# Mutating a minibinder against a Rhodococcus nucleotidyltransferase domain

The surface this binder covers is part charged and part greasy. Aspartates and arginines lie along its loops, strands and a helix, while leucines, methionines and aromatic rings offer nonpolar packing. It belongs to a nucleotidyltransferase domain-containing protein from Rhodococcus, and the 83-residue minibinder meets it with two helices and an N-terminal loop.

Target sequence: MTGDPEIEHHSGKPRTADTDRLLAVLAAHRSGLRDLAHTYCARDIHVFGSVARGDAGPRSDIDLLASFNGPDYEQLMAMLGFAEQLTELLGVAVDVIARELSVDFVPGPTIALEM

Starting binder: SILELLSPDAGPAELRAAERALRILERYRERLRRRMRREMRETGLPAEETTAGRILRVTLEIIAYVEEVIEGMRRHRREHGLQ

A model of the two together, with the target as the first chain:
């Protein structure tokens, strides 16, 4: 008897409720997020990690990939400050990776953040 | 690059700035370690495959680089009698 396991043909699974919640948090704070991005010169902001994959859980962080201006030290300080201020704004832990400081980092799926 | 922060011609303000950056990175490293352990429990993944573990690996590389550059600046200042 030959029985094949059920093959998943969907390119995307349904997003978890926590993924939807975290995306809604980002949308609800779009204005504050835009102001902080301006303050830190954060550009080309993309979500990665569990939110971008759609499999976030109740304790998931928001992970952002962004570009910053200036020499590496200024980018590093902006990356860290942006993450700290976003955590305060959103009430959810936020980690930010500066794209140019982390050239060999592979984020997996990303979602461009419209602002 | 971080190397520009720590050139032999960098002054005491640049050294202090690099040292502040290192302290901030060390606190961030600890937060990432806690997040990574949580993610390992929640997902069953090994550390290096968690999102936090992948972020932590890059962060550790940055820390090592900053430490090396700070030590270079301190050594240069000792060799030239600078404070």
């Amino acid at each position: 008897m030959t029985g094949d396991p059920e093959i998943e043909h969907h390119s995307g699974k349904p997003r978890t409720a926590d993924t939807d919640r975290l995306l809604a948090v980002l949308a609800a704070h779009r204005s504050g997020l835009r102001d902080l991005a301006h303050t830190y010169c954060a550009r080309d902001i993309h979500v990665f990690g569990s939110v971008a994959r759609g499999d976030a859980g109740p304790r998931s962080d928001i992970d952002l990939l962004a570009s910053f201006n200036g020499p590496d030290y200024e980018q590093l300080m902006a990356m860290l400050g942006f993450a700290e201020q976003l955590t305060e704004l959103l009430g959810v832990a936020v980690d930010v990776i500066a794209r140019e400081l982390s050239v060999d980092f592979v984020p997996g799926p990303t979602i461009a953040l419209e602002m | 690059s971080i190397l520009e922060l720590l050139s032999p011609d960098a002054g005491p303000a640049e050294l202090r700035a690099a040292e502040r950056a290192l302290r901030i990175l060390e606190r961030y490293r600890e937060r990432l370690r806690r997040r990574m352990r949580r993610e390992m429990r929640e997902t069953g993944l090994p550390a290096e495959e968690t999102t936090a573990g992948r972020i932590l690996r890059v962060t550790l590389e940055i820390i090592a680089y900053v430490e090396e550059v700070i030590e270079g600046m301190r050594r240069h200042r000792r060799e030239h009698g600078l404070q």

Every structure and binding effect described here is computed, and nothing has been measured. Each mutant changes one binder residue in the incumbent, the best design so far, and is compared with it.

1. With p.Ile2Leu, in the N-terminal loop, computed binding goes down sharply. Ile2 makes a backbone hydrogen bond to target Asp72, whereas leucine finds no lasting contact. The binder also loses Ala17's backbone hydrogen bond to target Tyr73 and Arg31's salt bridge with target Asp61. Those wider losses may explain why so conservative a swap costs so much.

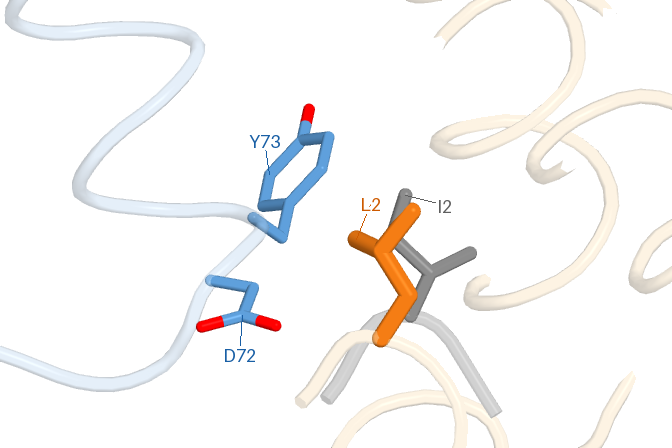
Binder mutation p.Ile2Leu, with the old side chain in gray, the new one in orange, and target Asp72 and Tyr73 in blue. Each close-up shows one of several predicted models, with close polar atoms joined by dashes; only those that persist from model to model count as bonds in the text.

2. The mutation p.Tyr28Arg, in helix 1, is predicted to stabilize the complex. Tyrosine lies against target Asp95 and hydrogen bonds to it. Arginine makes a salt bridge there instead, hydrogen bonds to the backbone of target Val96 and rests against target Leu80. A positive charge plausibly suits this acidic spot, although binder Arg31 loses its bridge to target Asp61. This mutant becomes the incumbent.

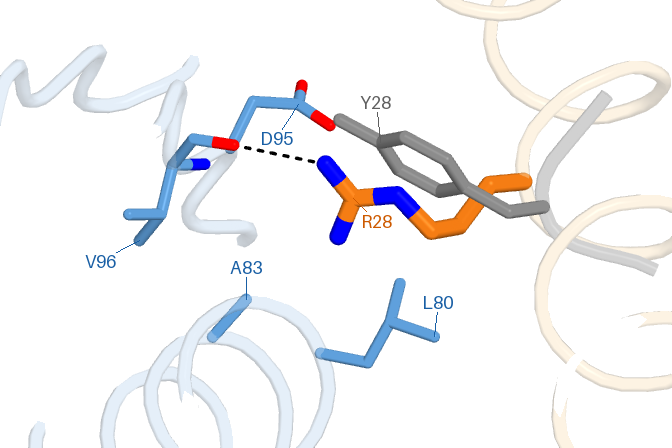
Mutation p.Tyr28Arg with target Leu80, Ala83, Asp95 and Val96.

3. Also in helix 1, p.Leu25Phe is far inferior by the score. Leucine sits against target Leu76 and Leu80, and phenylalanine keeps both while adding target Met79. The contacts alone don't explain the drop, though the rigid ring may be too bulky to fit comfortably. Leu25 stays.

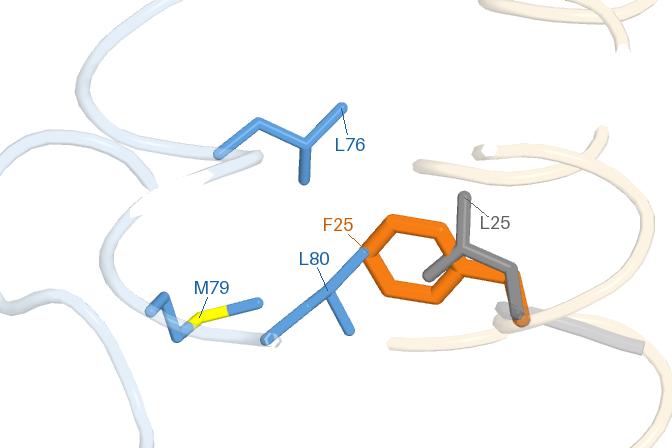
Mutation p.Leu25Phe beside target Leu76, Met79 and Leu80.

4. On the incumbent carrying Arg28, p.Ile2Leu leaves computed binding about level. Here isoleucine only grazes target Asp72 and Leu101, while leucine leans on Asp72 and makes a backbone hydrogen bond to it. The closer contact brings no clear predicted benefit, so the mutation is not kept.

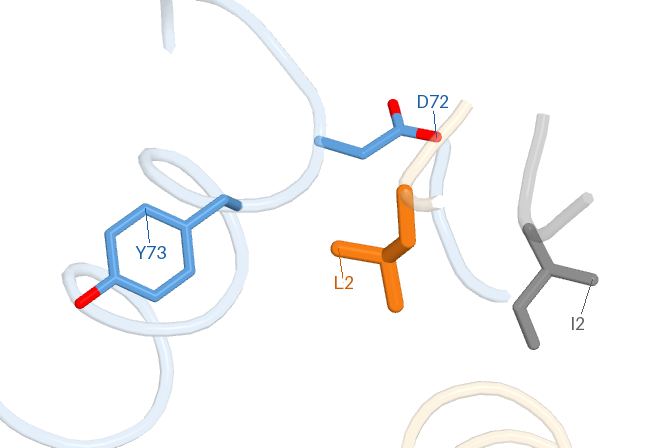
Mutation p.Ile2Leu near target Asp72 and Tyr73, with the old binder laid onto the new pose.

5. In helix 2, p.Val58Leu is predicted to be harmful. Valine nestles against target Ser102 and Phe105. With leucine, the binder adopts a different pose in which this residue merely brushes target Leu76. The site may prefer a compact, beta-branched side chain, and Val58 remains.

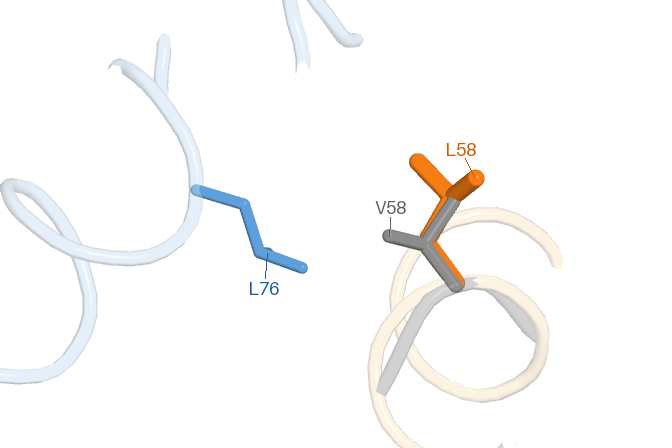
Mutation p.Val58Leu and target Leu76, with the old binder superposed on the new pose.

6. With p.Ile62Glu, further along helix 2, computed binding goes up. Both side chains touch target Leu76, and glutamate gains no salt bridge, so the local contacts offer little explanation. Elsewhere, binder Arg31 regains its bridge to target Asp61, binder Val58 reaches target Ile97, and binder Ile24 moves from target Leu80 to Glu84. Binder Arg28 loses its hydrogen bond to target Val96. The benefit may come from this broader resettling, and Glu62 is carried forward.

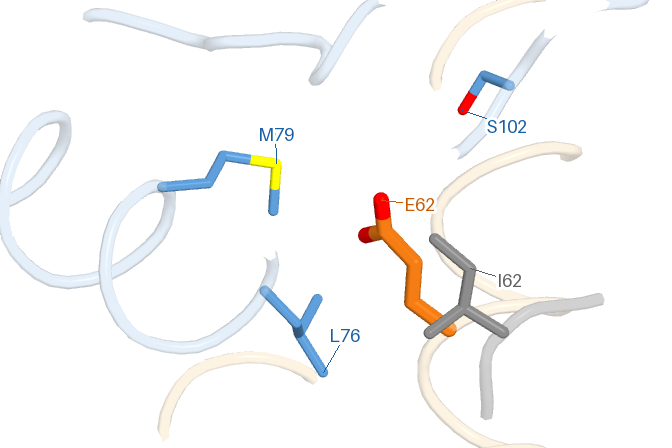
Mutation p.Ile62Glu with target Leu76, Met79 and Ser102.

7. Made alongside Glu62, p.Val58Leu is inferior by the score. This time leucine keeps valine's target partners, Ile97, Ser102 and Phe105. Binder Arg28 recovers its hydrogen bond to target Val96 and binder Arg54 meets target Phe105, but binder Thr51 comes away from target Phe48. A loss in two backgrounds suggests that leucine's shape fits less well, so valine is retained.

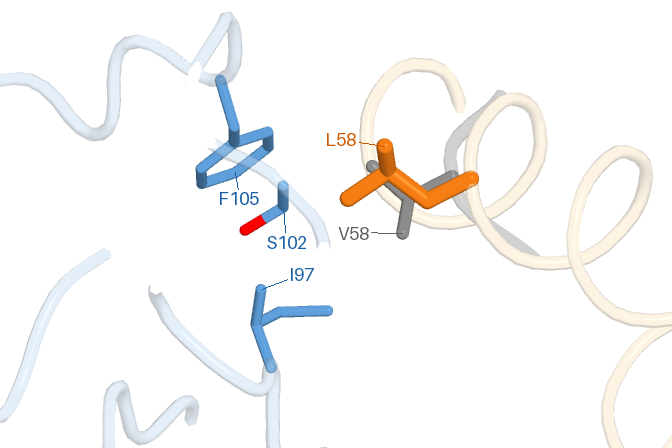
Mutation p.Val58Leu among target Ile97, Ser102 and Phe105.

8. The helix 2 mutation p.Tyr65Pro is predicted to destabilize the complex severely. Tyrosine lies against target Tyr73 and Leu76 and hydrogen bonds to the Tyr73 backbone, while proline holds on to nothing. Other contacts shuffle, with binder Arg28 gaining a salt bridge to target Asp95 as binder Arg35 loses one. Proline lacks the amide hydrogen that helices rely on, so it probably distorts the backbone as well as removing the ring. Tyr65 stays.

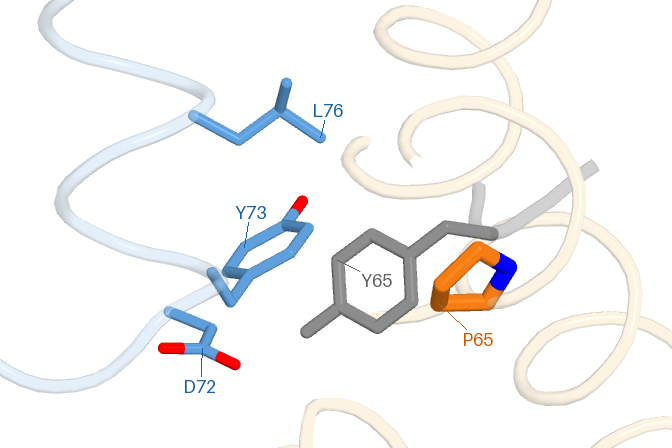
Mutation p.Tyr65Pro beside target Asp72, Tyr73 and Leu76.

9. In the binder with both Arg28 and Glu62, p.Ile2Leu is predicted to be harmless. Neither side chain engages the target consistently, though binder Arg28 regains its hydrogen bond to the backbone of target Val96. The penalty in the first mutant therefore seems to depend on its background. The incumbent is unchanged.

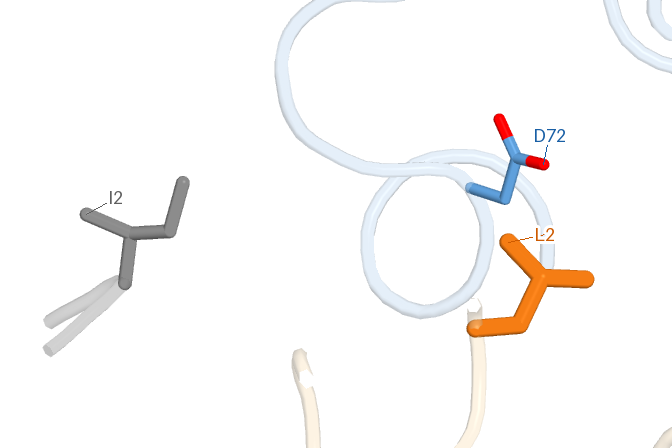
Mutation p.Ile2Leu and target Asp72, with the old binder overlaid on the new pose.

10. For p.Val69Met, in helix 2, computed binding hardly moves. Either residue rests against target Tyr73, which apparently accepts both nonpolar shapes. Binder Leu6 also comes to touch that ring, and binder Arg28 forms a salt bridge with target Asp95, without a clear net gain. Valine is kept.

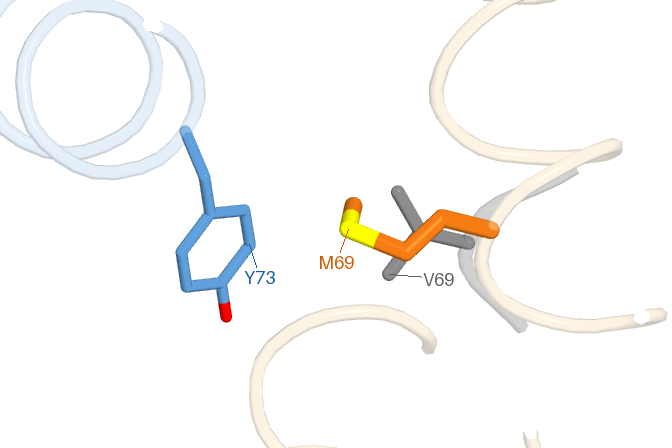
Mutation p.Val69Met next to target Tyr73.

11. Back in helix 1, p.Arg35Leu is predicted to be very harmful. Arginine lies against target Asp61 and forms salt bridges with target Asp61, Asp63 and Asp95. With leucine, the binder cannot be placed reliably at all. A short, neutral side chain cannot pair with these carboxylates, which suggests that Arg35 is an anchor. It stays in place.

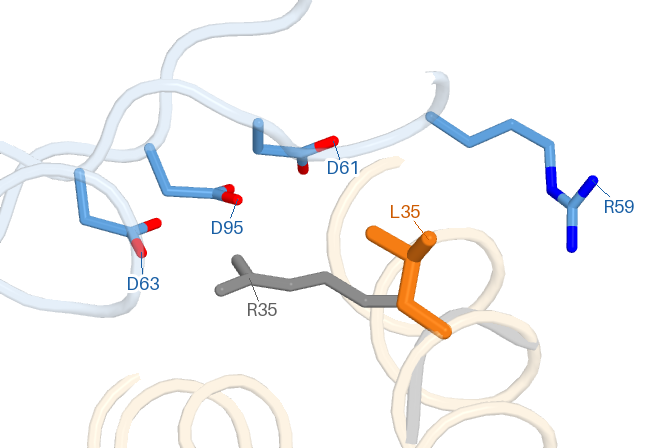
Mutation p.Arg35Leu with target Arg59, Asp61, Asp63 and Asp95, the mutant laid onto the earlier design's pose.

12. With p.Arg28Leu, computed binding goes down steeply. In this incumbent's model, arginine only skims the target around Leu80 and Asp95. Leucine settles against target Leu76, Met79 and Leu80, with the binder in a different pose. Both tyrosine and arginine can make polar contacts with Asp95, and losing that ability may let the helix shift toward greasier ground. Arg28 is retained.

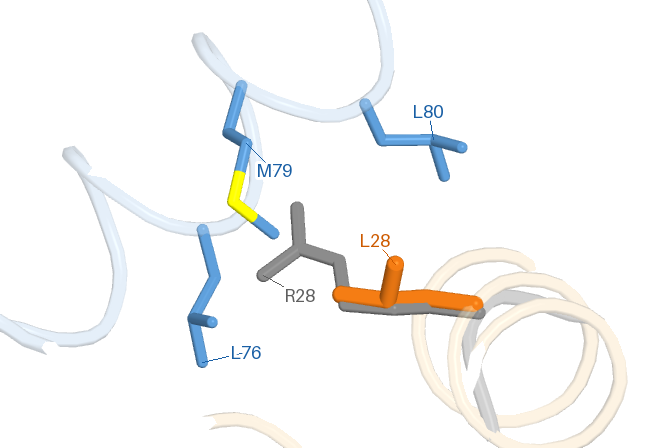
Mutation p.Arg28Leu with target Leu76, Met79 and Leu80, the old binder laid onto the new pose.

13. In helix 2, p.Thr51Trp is roughly equal by the score. Threonine touches target Phe48 and hydrogen bonds to target Arg53, whereas tryptophan spreads over target Arg53 and Gly108. Binder Arg28 engages target Asp95 and Val96 more closely, but packing is lost between binder Arg38 and target Arg59, and between binder Val58 and target Ile97. The trades seem to cancel, and the incumbent stands.

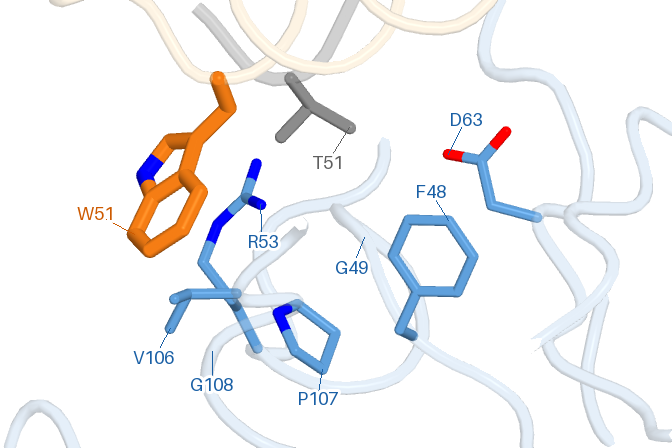
Mutation p.Thr51Trp amid target residues including Phe48, Arg53 and Gly108.

14. The loop mutation p.Leu6Pro is predicted to be helpful. Leucine has no persistent target contact in the incumbent, while proline sits against target Tyr73. Proline rings often pair well with aromatic faces, and its restricted backbone may also steady the loop. Pro6 joins the incumbent.

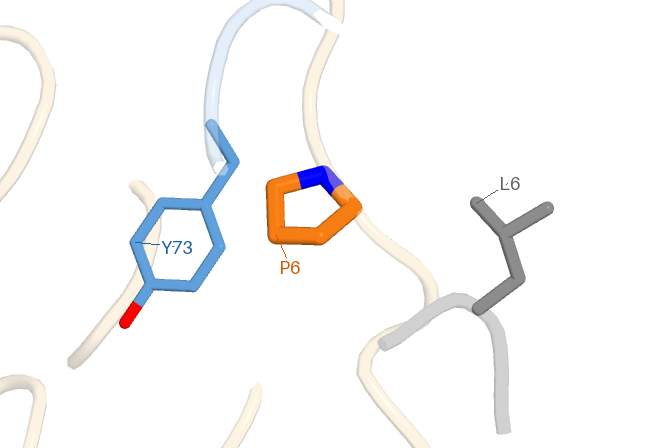
Mutation p.Leu6Pro and target Tyr73, with the old binder superposed on the new pose.

15. At the binder's N-terminus, p.Ser1Trp leaves computed binding essentially unchanged. Both residues hydrogen bond to the backbone of target Leu101, and tryptophan also leans on that residue. Extra packing may count for little at a chain end, which is often mobile. Serine stays.

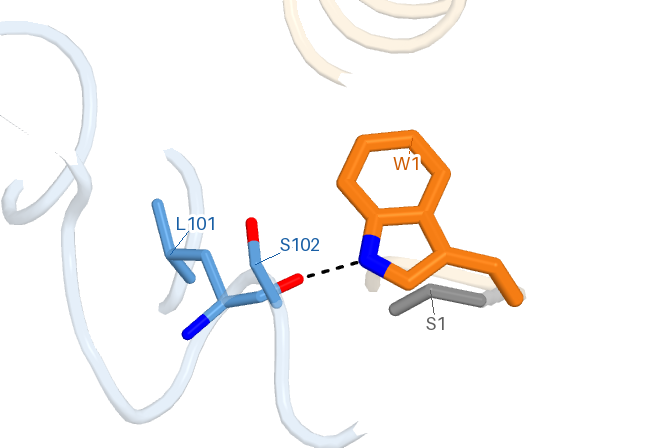
Mutation p.Ser1Trp beside target Leu101 and Ser102.

16. The helix 1 mutation p.Arg35Tyr is predicted to destabilize the complex greatly. Arginine's salt bridges to target Asp61, Asp63 and Asp95 vanish, and the binder docks differently. Tyrosine now meets target Leu76, Met79 and Leu101, and hydrogen bonds to target Ser102 and the Ala98 backbone. As with leucine here, the missing positive charge is the likely cause, and the mutation is dropped.

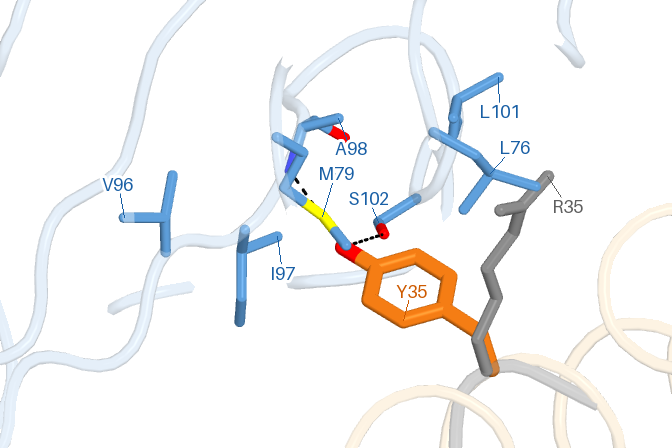
Mutation p.Arg35Tyr with target residues including Leu76, Met79, Ala98, Leu101 and Ser102, the old binder laid onto the new pose.

The best design in the series carries p.Leu6Pro, p.Tyr28Arg and p.Ile62Glu. Its computed binding is far above that of the start, and its interface is predicted with confidence.

Final binder: SILELPSPDAGPAELRAAERALRILERRRERLRRRMRREMRETGLPAEETTAGRILRVTLEEIAYVEEVIEGMRRHRREHGLQ

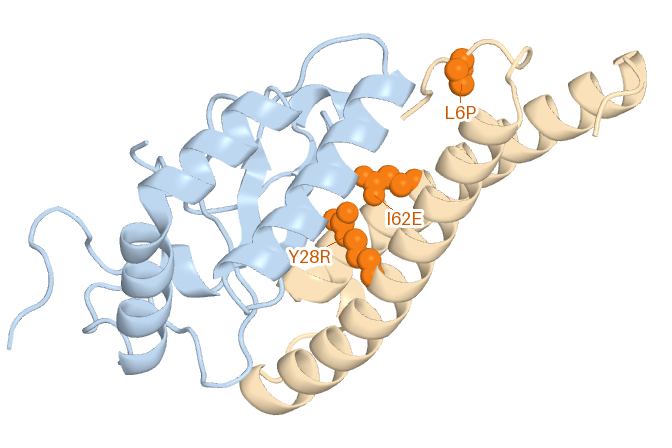
The whole final complex, with the target in pale blue, the binder in pale orange and the side chains that differ from the start as orange spheres.

Against this target, the predictions favor positive charge on helix 1, facing the aspartates. Binder Arg35 bridges target Asp61, Asp63 and Asp95, supported by binder Arg28 and Arg31. At position 28, arginine ranks above tyrosine and far above leucine.

On the nonpolar surface, they favor modest side chains: binder Leu25 against target Leu80, and binder Val58 against target Ile97, Ser102 and Phe105. Target Tyr73 is well served by binder Tyr65 and a loop proline at position 6. Glutamate is preferred to isoleucine at binder position 62, beside target Leu76, for reasons that remain unclear.

The changes to avoid, by these predictions, are swapping Arg28 or Arg35 for the neutral residues tried, enlarging Leu25 or Val58, and putting proline into helix 2 at position 65. Binder positions 1, 51 and 69 tolerate the larger residues tried without clear benefit, and leucine at position 2 is neutral at best.